Engineer: The target is a bacterial DinB superfamily protein, and the site mixes exposed aromatic and aliphatic side chains with charged ones. How does a binder cover the greasy patches without leaving a buried charge unpartnered? We begin with a 68-residue minibinder.

Target sequence: MAKQRAESVIADSGKILREELLALLEGGNAHMSYGDAVAGFPMEDINRRVPHGSYTMWHLLEHMRIVQWDILEFTRNPEHVSPDFPDGYWPAPDKKATPAMWDKTVKGFRDDLDAIQGIVRDPKTDFFGPIPHARDYTVLREMLLVADHNAFHVGELVALRRVLNMNPVKEY

Starting binder: MKLSDYTSDELSSIAREAALSGKDFGNDFDAFRDYILDELGVSLDDYEENKRADKIFKHVFARYVGFS

Folding the sequences together gives this model.
């Protein structure tokens, strides 16, 4: 009785953790999802520079992709070598995107987010133990970091589209 | 003591402890670095000669303090 109930609570906690992480990574709960925030972005604005910043709108999305990709590969690949911080997490300051490069950035971000969600869905994933090749880190820490960083820049993207009139997304 | 006297694992652990210290570094890597150097009694000149330590501190900073 007590042992079976305790095991059921543990199984339920693992399910709840995975569900909450998947929801947080996908977005659309407390803030717009990445997909909704990027939808309908005007191609004439992809190289438009952010006021008081050193980067373009494409640089922002490519930064989001690079950081997410790095966290994914750091988590799953013992041979991964992270870019040099901070410059390696951004495209070159003078690099301009084409619409094809923008689409590749958006697709690459989605593909890597799907892979991250795959790690979360895997019942064998140990969220709490140290990552074997990076013992100062846990899978839980890395997944929360992805969600945190993504939410920050999604909010930035939505705000910039609104204040700079880049076909702004609907506010609720 | 010099930063070259620490192993890479020791430097990583020291940086992680600094990141978890409760201090608010914002997005200021130099503040994070200076906090660690003060704790260790290591000069900025010694740090600037040690690319290994710089890479480790930046890797930890990115993951524990902020990528933004």
């Amino acid at each position: 009785m007590a042992k079976q109930r305790a095991e059921s609570v543990i199984a339920d906690s693992g399910k709840i953790l995975r569900e909450e992480l998947l929801a947080l990574l996908e977005g659309g709960n407390a803030h717009m999802s990445y997909g909704d925030a990027v939808a309908g972005f005007p191609m004439e604005d992809i190289n438009r520079r952010v006021p008081h910043g050193s980067y373009t709108m494409w640089h922002l999305l490519e930064h989001m992709r690079i950081v997410q990709w790095d966290i994914l590969e750091f988590t799953r690949n013992p041979e991964h070598v992270s870019p040099d911080f901070p410059d390696g997490y951004w495209p070159a300051p003078d690099k301009k995107a084409t619409p094809a490069m923008w689409d590749k950035t958006v697709k690459g971000f989605r593909d890597d987010l799907d892979a991250i969600q795959g790690i979360v869905r895997d019942p064998k994933t140990d969220f709490f133990g140290p990552i074997p090749h990076a013992r100062d880190y846990t899978v839980l820490r890395e997944m929360l970091l992805v969600a945190d960083h993504n939410a920050f820049h999604v909010g930035e993207l939505v705000a910039l589209r609104r204040v700079l009139n880049m076909n702004p997304v609907k506010e609720y | 003591m010099k930063l070259s006297d620490y192993t890479s694992d020791e430097l990583s652990s020291i940086a992680r402890e600094a990141a978890l210290s409760g201090k608010d570094f914002g997005n200021d890597f130099d503040a994070f670095r200076d906090y660690i150097l003060d704790e260790l009694g290591v000069s900025l000149d010694d740090y600037e000669e040690n690319k290994r330590a710089d890479k480790i501190f930046k890797h930890v900073f990115a993951r524990y303090v902020g990528f933004s």

Analyst: The structures are computed, and each effect on binding is a prediction drawn from the modelled interface, with nothing measured. Binder helix 1 meets the target loop around D136. Helix 4 lies against target F74, F85 and Y137, and its R63 forms salt bridges with target D70 and E142. Just beyond that helix, the binder's loop residue F67 nestles among target V67, I71, Y89, L145 and H149.

Engineer: Each trial mutates the current lead, initially the starting binder. What does R16→M + R63→F do?

Analyst: It ranks far lower, with no reliable binding pose. Binder R16 rested against target D136, while R63 paired with two carboxylates. Both replacements remove a positive charge beside acidic target residues, a plausible cost, though their shares cannot be separated.

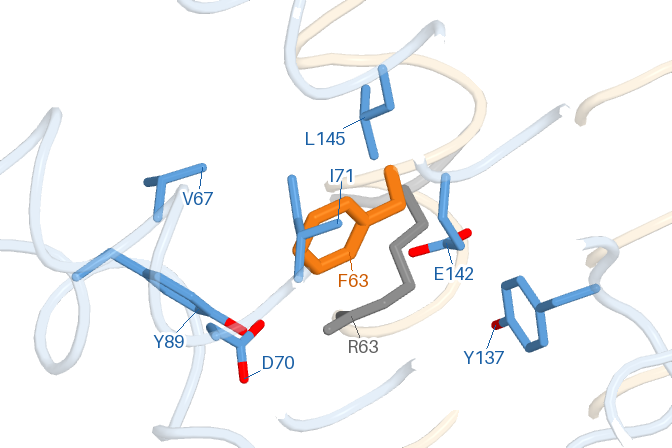
R63→F overlaid on the earlier pose near target D70, Y137 and E142, with the old side chain gray, the new one orange and target residues blue. Here and below, any dashes link polar atoms that lie close in one sampled model; only those that persist from model to model count as bonds in the text.

Engineer: And H59→F + F67→R?

Analyst: Predicted affinity falls sharply, and the model cannot place the binder with confidence. Phenylalanine cannot keep the hydrogen bond from binder H59 to target Y137. Arginine at 67 brings a charge to a largely hydrophobic pocket, which is probably expensive.

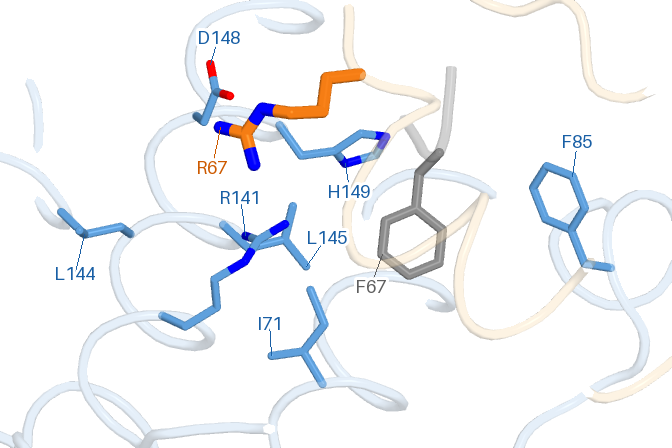
F67→R overlaid on the earlier pose near target I71, L145 and H149.

Engineer: What about S13→H + R16→Y, both in helix 1?

Analyst: That ranks higher and becomes the current lead. Binder S13 only grazed target D136, whereas histidine lies against it and makes a hydrogen bond. Tyrosine keeps the packing R16 had with that aspartate. Closer engagement of D136 may outweigh the losses: binder S12 gives up its hydrogen bond there, and H59 loses its hydrogen bond and packing with target Y137.

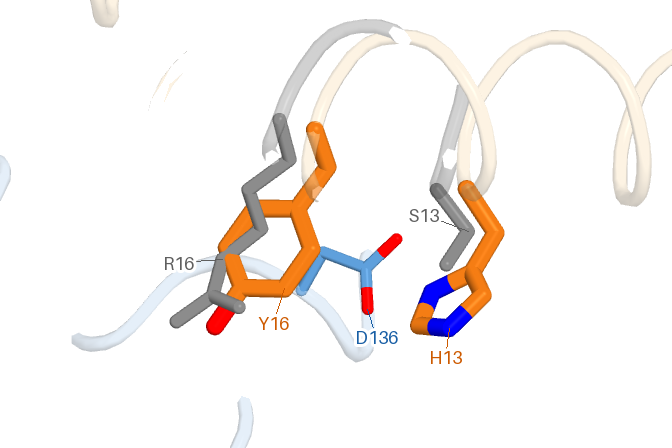
S13→H + R16→Y beside target D136.

Engineer: With those carried forward, how does R63→M + F67→W fare?

Analyst: It ranks far below the lead, without a dependable pose. Methionine offers length and flexibility but cannot replace binder R63's salt bridges. Tryptophan may also be too large for the pocket F67 occupies.

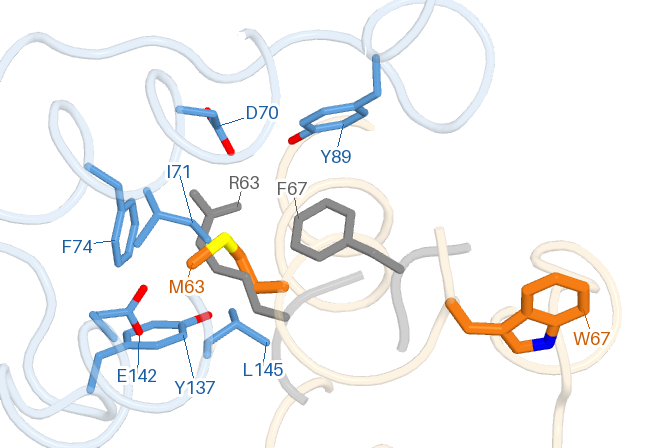
R63→M + F67→W near target D70, I71, Y89 and E142.

Engineer: Suppose we take Y16→K + R63→K.

Analyst: Predicted affinity drops steeply, and no convincing complex emerges. Lysine keeps the charge at binder position 63 but lacks arginine's flat guanidinium group, which can form several hydrogen bonds and lie against a ring. Position 16 also loses its aromatic surface against target D136, so either mutation could be responsible.

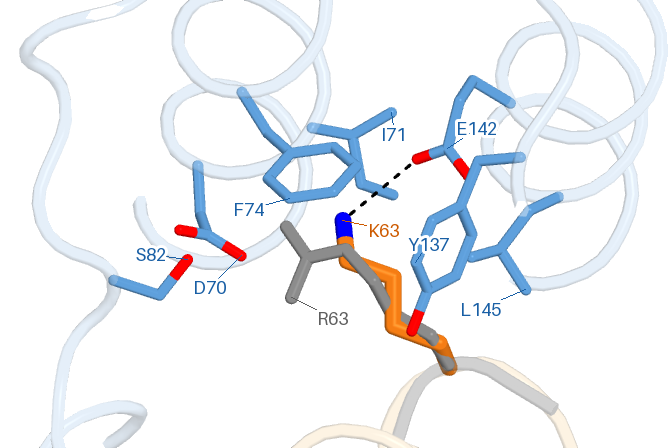
R63→K near target D70, Y137 and E142.

Engineer: What happens with H13→R + Y16→M?

Analyst: The variant ranks lower. Binder R13 makes a salt bridge with target D136 in place of histidine's hydrogen bond and packing, and M16 touches both D136 and target Y137. Those contacts look reasonable and do not explain the decline. Perhaps flexible side chains pay more to settle here than rings do.

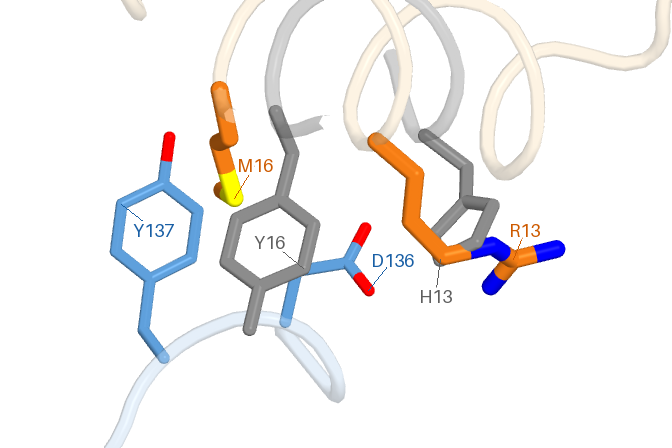
H13→R + Y16→M beside target D136 and Y137.

Engineer: And H13→S + A62→P?

Analyst: There is a large fall in predicted affinity, and the pose becomes uncertain. Serine restores the side chain that scarcely reached target D136. Binder A62 lies against target F85, and proline, lacking a backbone NH, is likely to distort helix 4 there.

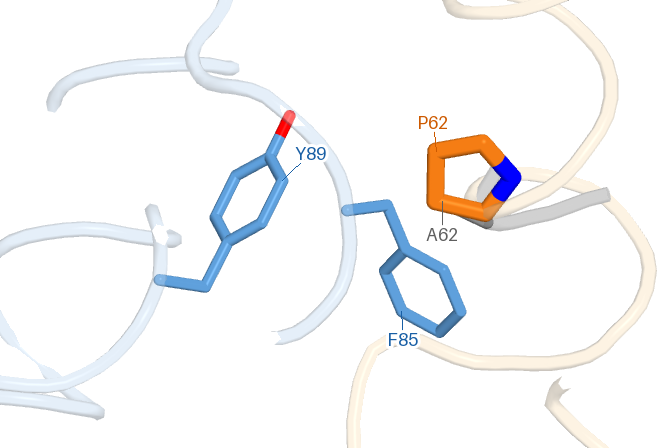
A62→P near target F85 and Y89.

Engineer: How about R63→K + F67→Y?

Analyst: This ranks much lower, with no trustworthy pose. Both mutations look conservative, but lysine changes the geometry offered to target D70 and E142, and tyrosine adds a hydroxyl that may find no partner near target V67, I71 and L145.

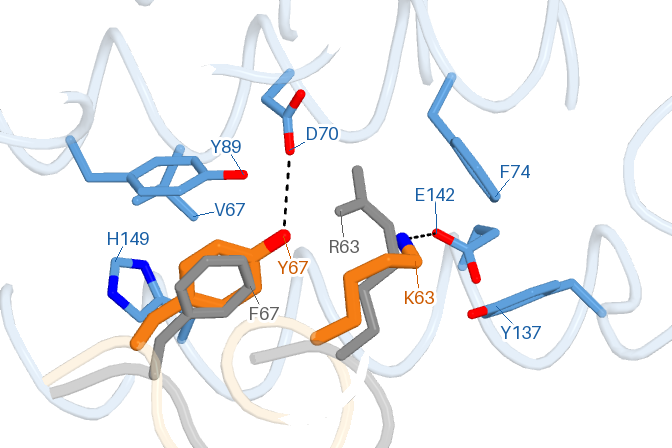
R63→K + F67→Y near target V67, D70, Y89 and E142.

Engineer: What comes of K58→W + H59→F?

Analyst: The ranking is about level, so the lead stays. Binder W58 rests on target F85 as lysine did. F59 keeps histidine's contact with target F74 and adds S82 and Y137. Binder K55 gains packing on target D84, but F61 leaves target F85 and F67 leaves target Y89, so gains and losses may cancel. Since phenylalanine is tolerated at 59 here, F67→R looks the likelier culprit in the earlier pairing.

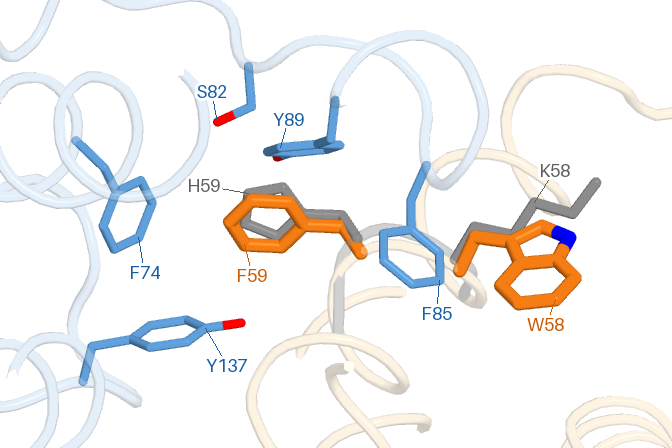
K58→W + H59→F near target F74, S82, F85 and Y137.

Engineer: And A62→R + R63→K?

Analyst: Far lower in rank, and the model finds no secure placement. A long, charged side chain replaces the binder methyl group against target F85, possibly crowding it. Lysine at 63 again accompanies a steep drop, though never on its own.

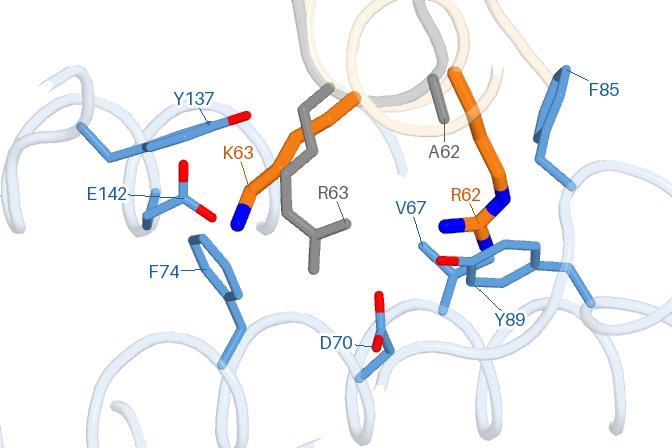
A62→R + R63→K overlaid on the earlier pose near target D70, F85 and E142.

Engineer: What does S12→R + H59→Y give?

Analyst: Predicted affinity falls a long way, leaving no credible pose. In the lead, binder S12 just brushes target D136 and H59 lies against target F74. Those contacts do not explain the result. Arginine's bulk or tyrosine's hydroxyl might be hard to accommodate.

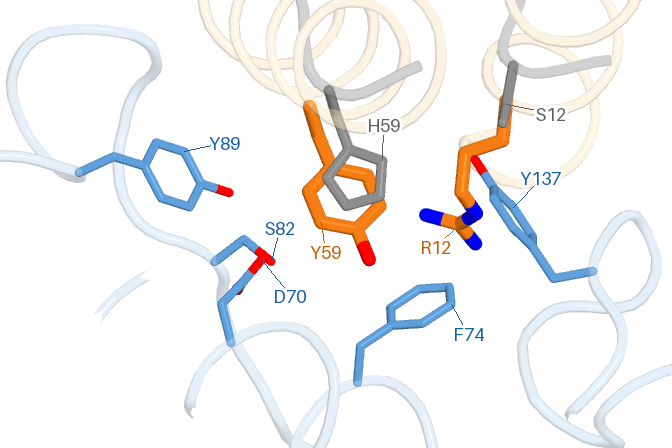
S12→R + H59→Y near target F74, S82 and Y137.

Engineer: How does V60→I + F61→Y compare?

Analyst: Predicted affinity is essentially unchanged, and neither mutation is kept. Binder I60 reaches target Y137, which valine hardly did, while Y61 preserves the packing on target F85. Hydrogen bonds appear from binder S12 and H13 to target D136, and from K55 to the backbone of target S82, while R63 leaves target F74. Extra contacts need not mean a better ranking.

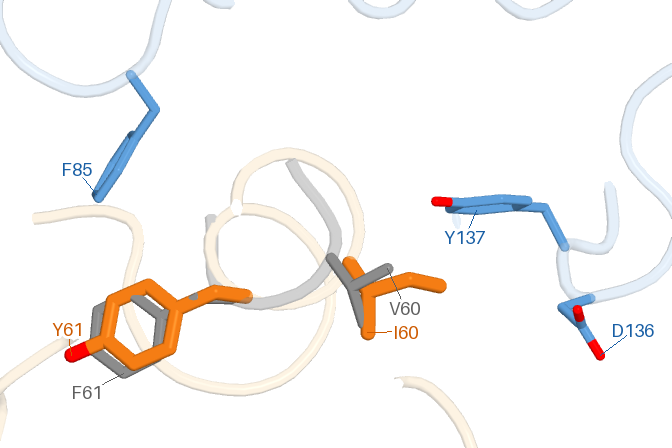
V60→I + F61→Y near target F85, D136 and Y137.

Engineer: And Y16→L + A62→N?

Analyst: The design ranks well below the lead, with its placement unresolved. Leucine removes the binder's ring from target D136. Asparagine puts a larger, polar group against target F85 and suits a helix less well than alanine. Either could contribute.

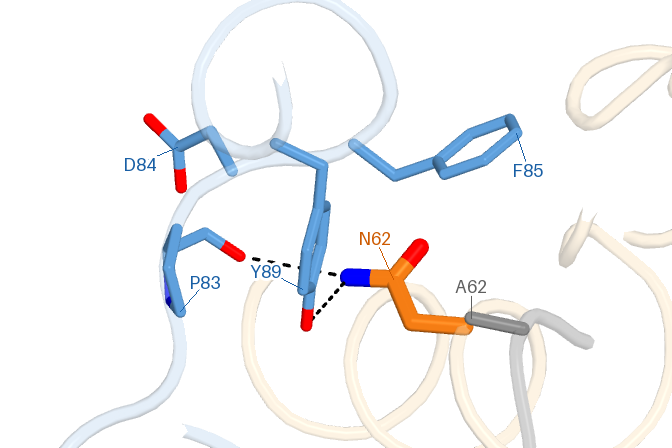
A62→N near target P83, D84, F85 and Y89.

Engineer: What about A62→F + R63→W?

Analyst: Predicted affinity plunges, and no reliable complex forms in the model. Aromatic rings might seem natural partners for target F85 and Y137, but binder position 62 may lack room, and tryptophan at 63 has no charge for target D70 and E142.

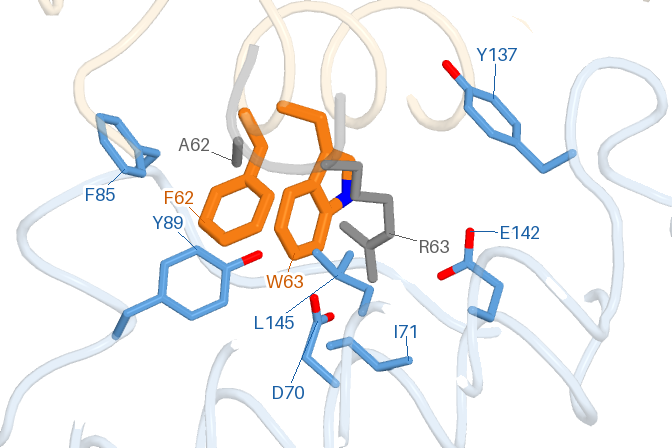
A62→F + R63→W near target D70, F85, Y137 and E142.

Engineer: How does S12→Q + H59→W do?

Analyst: Predicted affinity rises sharply, making this the current lead. Where serine only skimmed target D136, binder Q12 hydrogen-bonds to it and lies against target Y137. W59 keeps the contact with target F74, adds Y137 and hydrogen-bonds to target S82. Glutamine's reach and the indole's broad face and NH plausibly suit this mixed surface, though neither mutation is isolated.

Elsewhere, binder Y16 gains contact with target Y137, and K55 bonds to the backbone of target S82. Binder R63 keeps its salt bridge with target E142 but loses the one with D70, its packing on F74 and its backbone hydrogen bond with R141, whose like charge now sits close by.

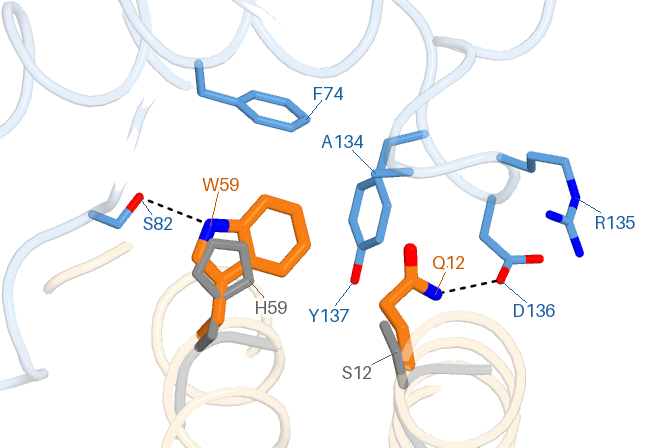
S12→Q + H59→W near target F74, S82, D136 and Y137.

Engineer: Building on that lead, what does D9→Y + V65→A do?

Analyst: It ranks far lower, and the pose is no longer dependable. Binder D9 packed against target R135 and formed a salt bridge that tyrosine cannot make. Binder V65 touched target F85, and alanine offers less surface. The pair probably weakens both helices' hold.

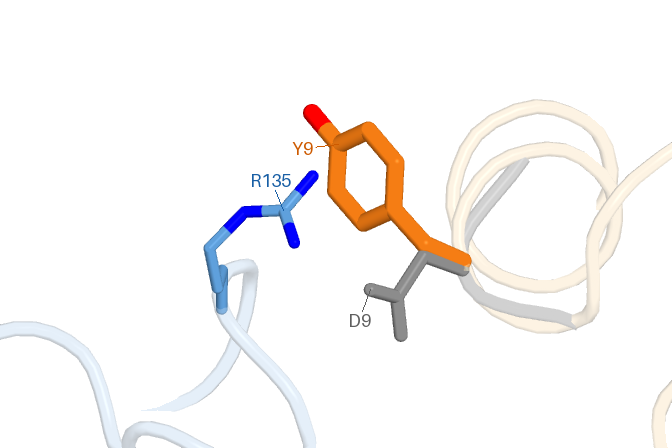
D9→Y overlaid on the earlier pose beside target R135.

Engineer: And F61→H + F67→Y?

Analyst: A steep fall in predicted affinity follows, with no confident placement. Both binder phenylalanines touched target F85, with F67 also occupying its pocket, and both replacements are more polar. Position 61 tolerated tyrosine earlier, but that does not clear histidine, so the hydroxyl at 67 is only a suspect.

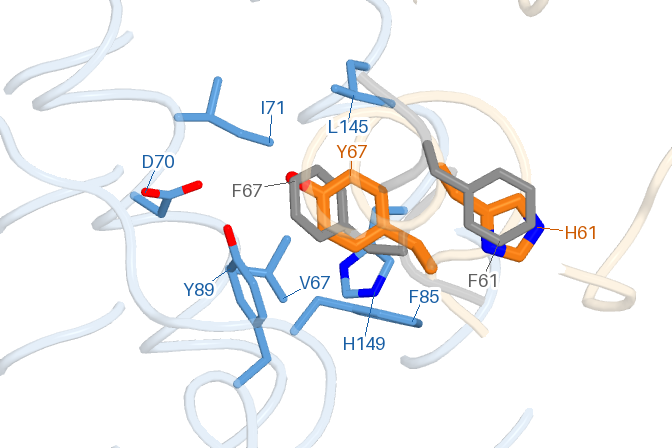
F61→H + F67→Y near target V67, I71, F85 and L145.

Engineer: What is the effect of Q12→S + Y16→R?

Analyst: The variant ranks much lower. Back at serine, binder position 12 makes only glancing contact with target D136 and Y137. R16 packs on target D136 and bonds to its backbone but gives up Y137. Binder H13 and K55 lose their hydrogen bonds, and R63 also leaves target Y137. R63 regains target D70, L145 and the backbone bond with R141, which apparently cannot make up for the looser hold on the loop.

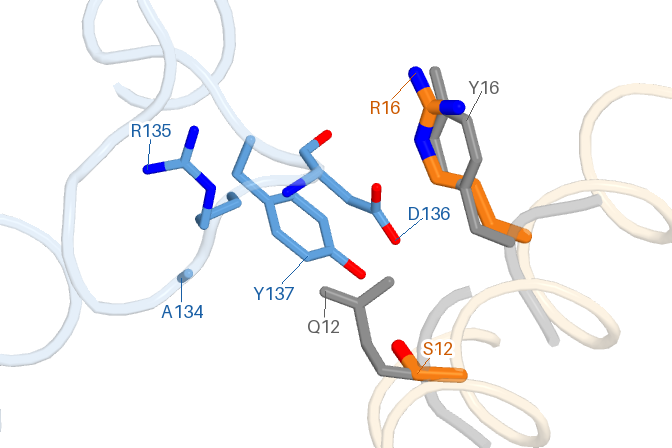
Q12→S + Y16→R near target R135, D136 and Y137.

Engineer: And H13→E + Y16→R?

Analyst: Predicted affinity drops heavily, with no settled pose. Glutamate replaces binder H13's hydrogen bond to target D136 with a likely repulsion between carboxylates. Arginine again removes the binder ring that lay across target D136 and Y137.

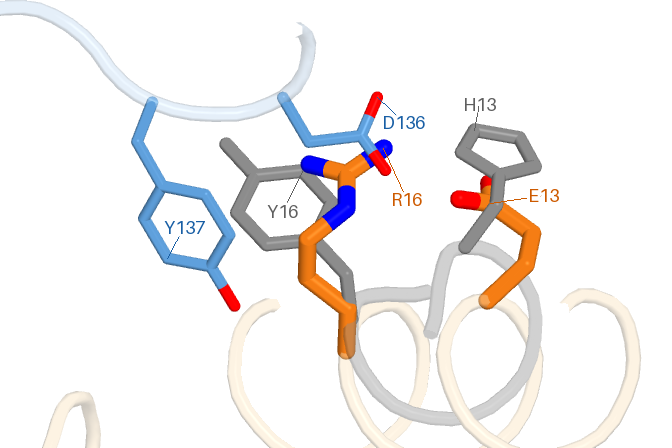
H13→E + Y16→R beside target D136 and Y137.

Engineer: Which design comes out best overall?

Analyst: The one carrying S12→Q + S13→H + R16→Y + H59→W. It ranks far above the start, and its predicted interface is confident.

Final binder: MKLSDYTSDELQHIAYEAALSGKDFGNDFDAFRDYILDELGVSLDDYEENKRADKIFKWVFARYVGFS

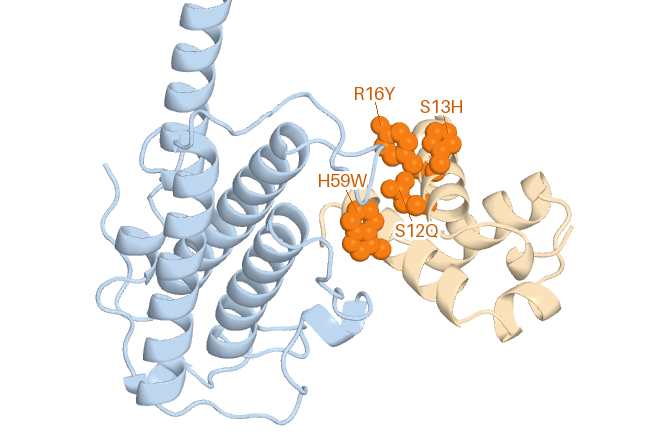
The final complex, with the target pale blue, the binder pale orange and the side chains that differ from the start as orange spheres.

Engineer: So what does this target want from a binder?

Analyst: The predictions favor a close fit around target D136 and Y137, using neutral hydrogen-bonding side chains at binder positions 12 and 13 and an aromatic ring at 16: glutamine, histidine and tyrosine here. They favor tryptophan at binder 59, spanning target F74 and Y137 while bonding to S82. Around target F85, they favor an aromatic at binder 61, a small alanine at 62 and valine at 65, with binder F67 in the neighboring hydrophobic pocket. The best design also pairs binder D9 with target R135, K55 with target D84 and R63 with target E142.

The predictions argue against replacing binder R63, even with lysine, against bulk, polarity or proline at 62, against enlarging F67 or making it polar, and against an acid facing target D136. Since every trial pairs two mutations, these preferences are inferred from patterns, with no single residue's contribution established.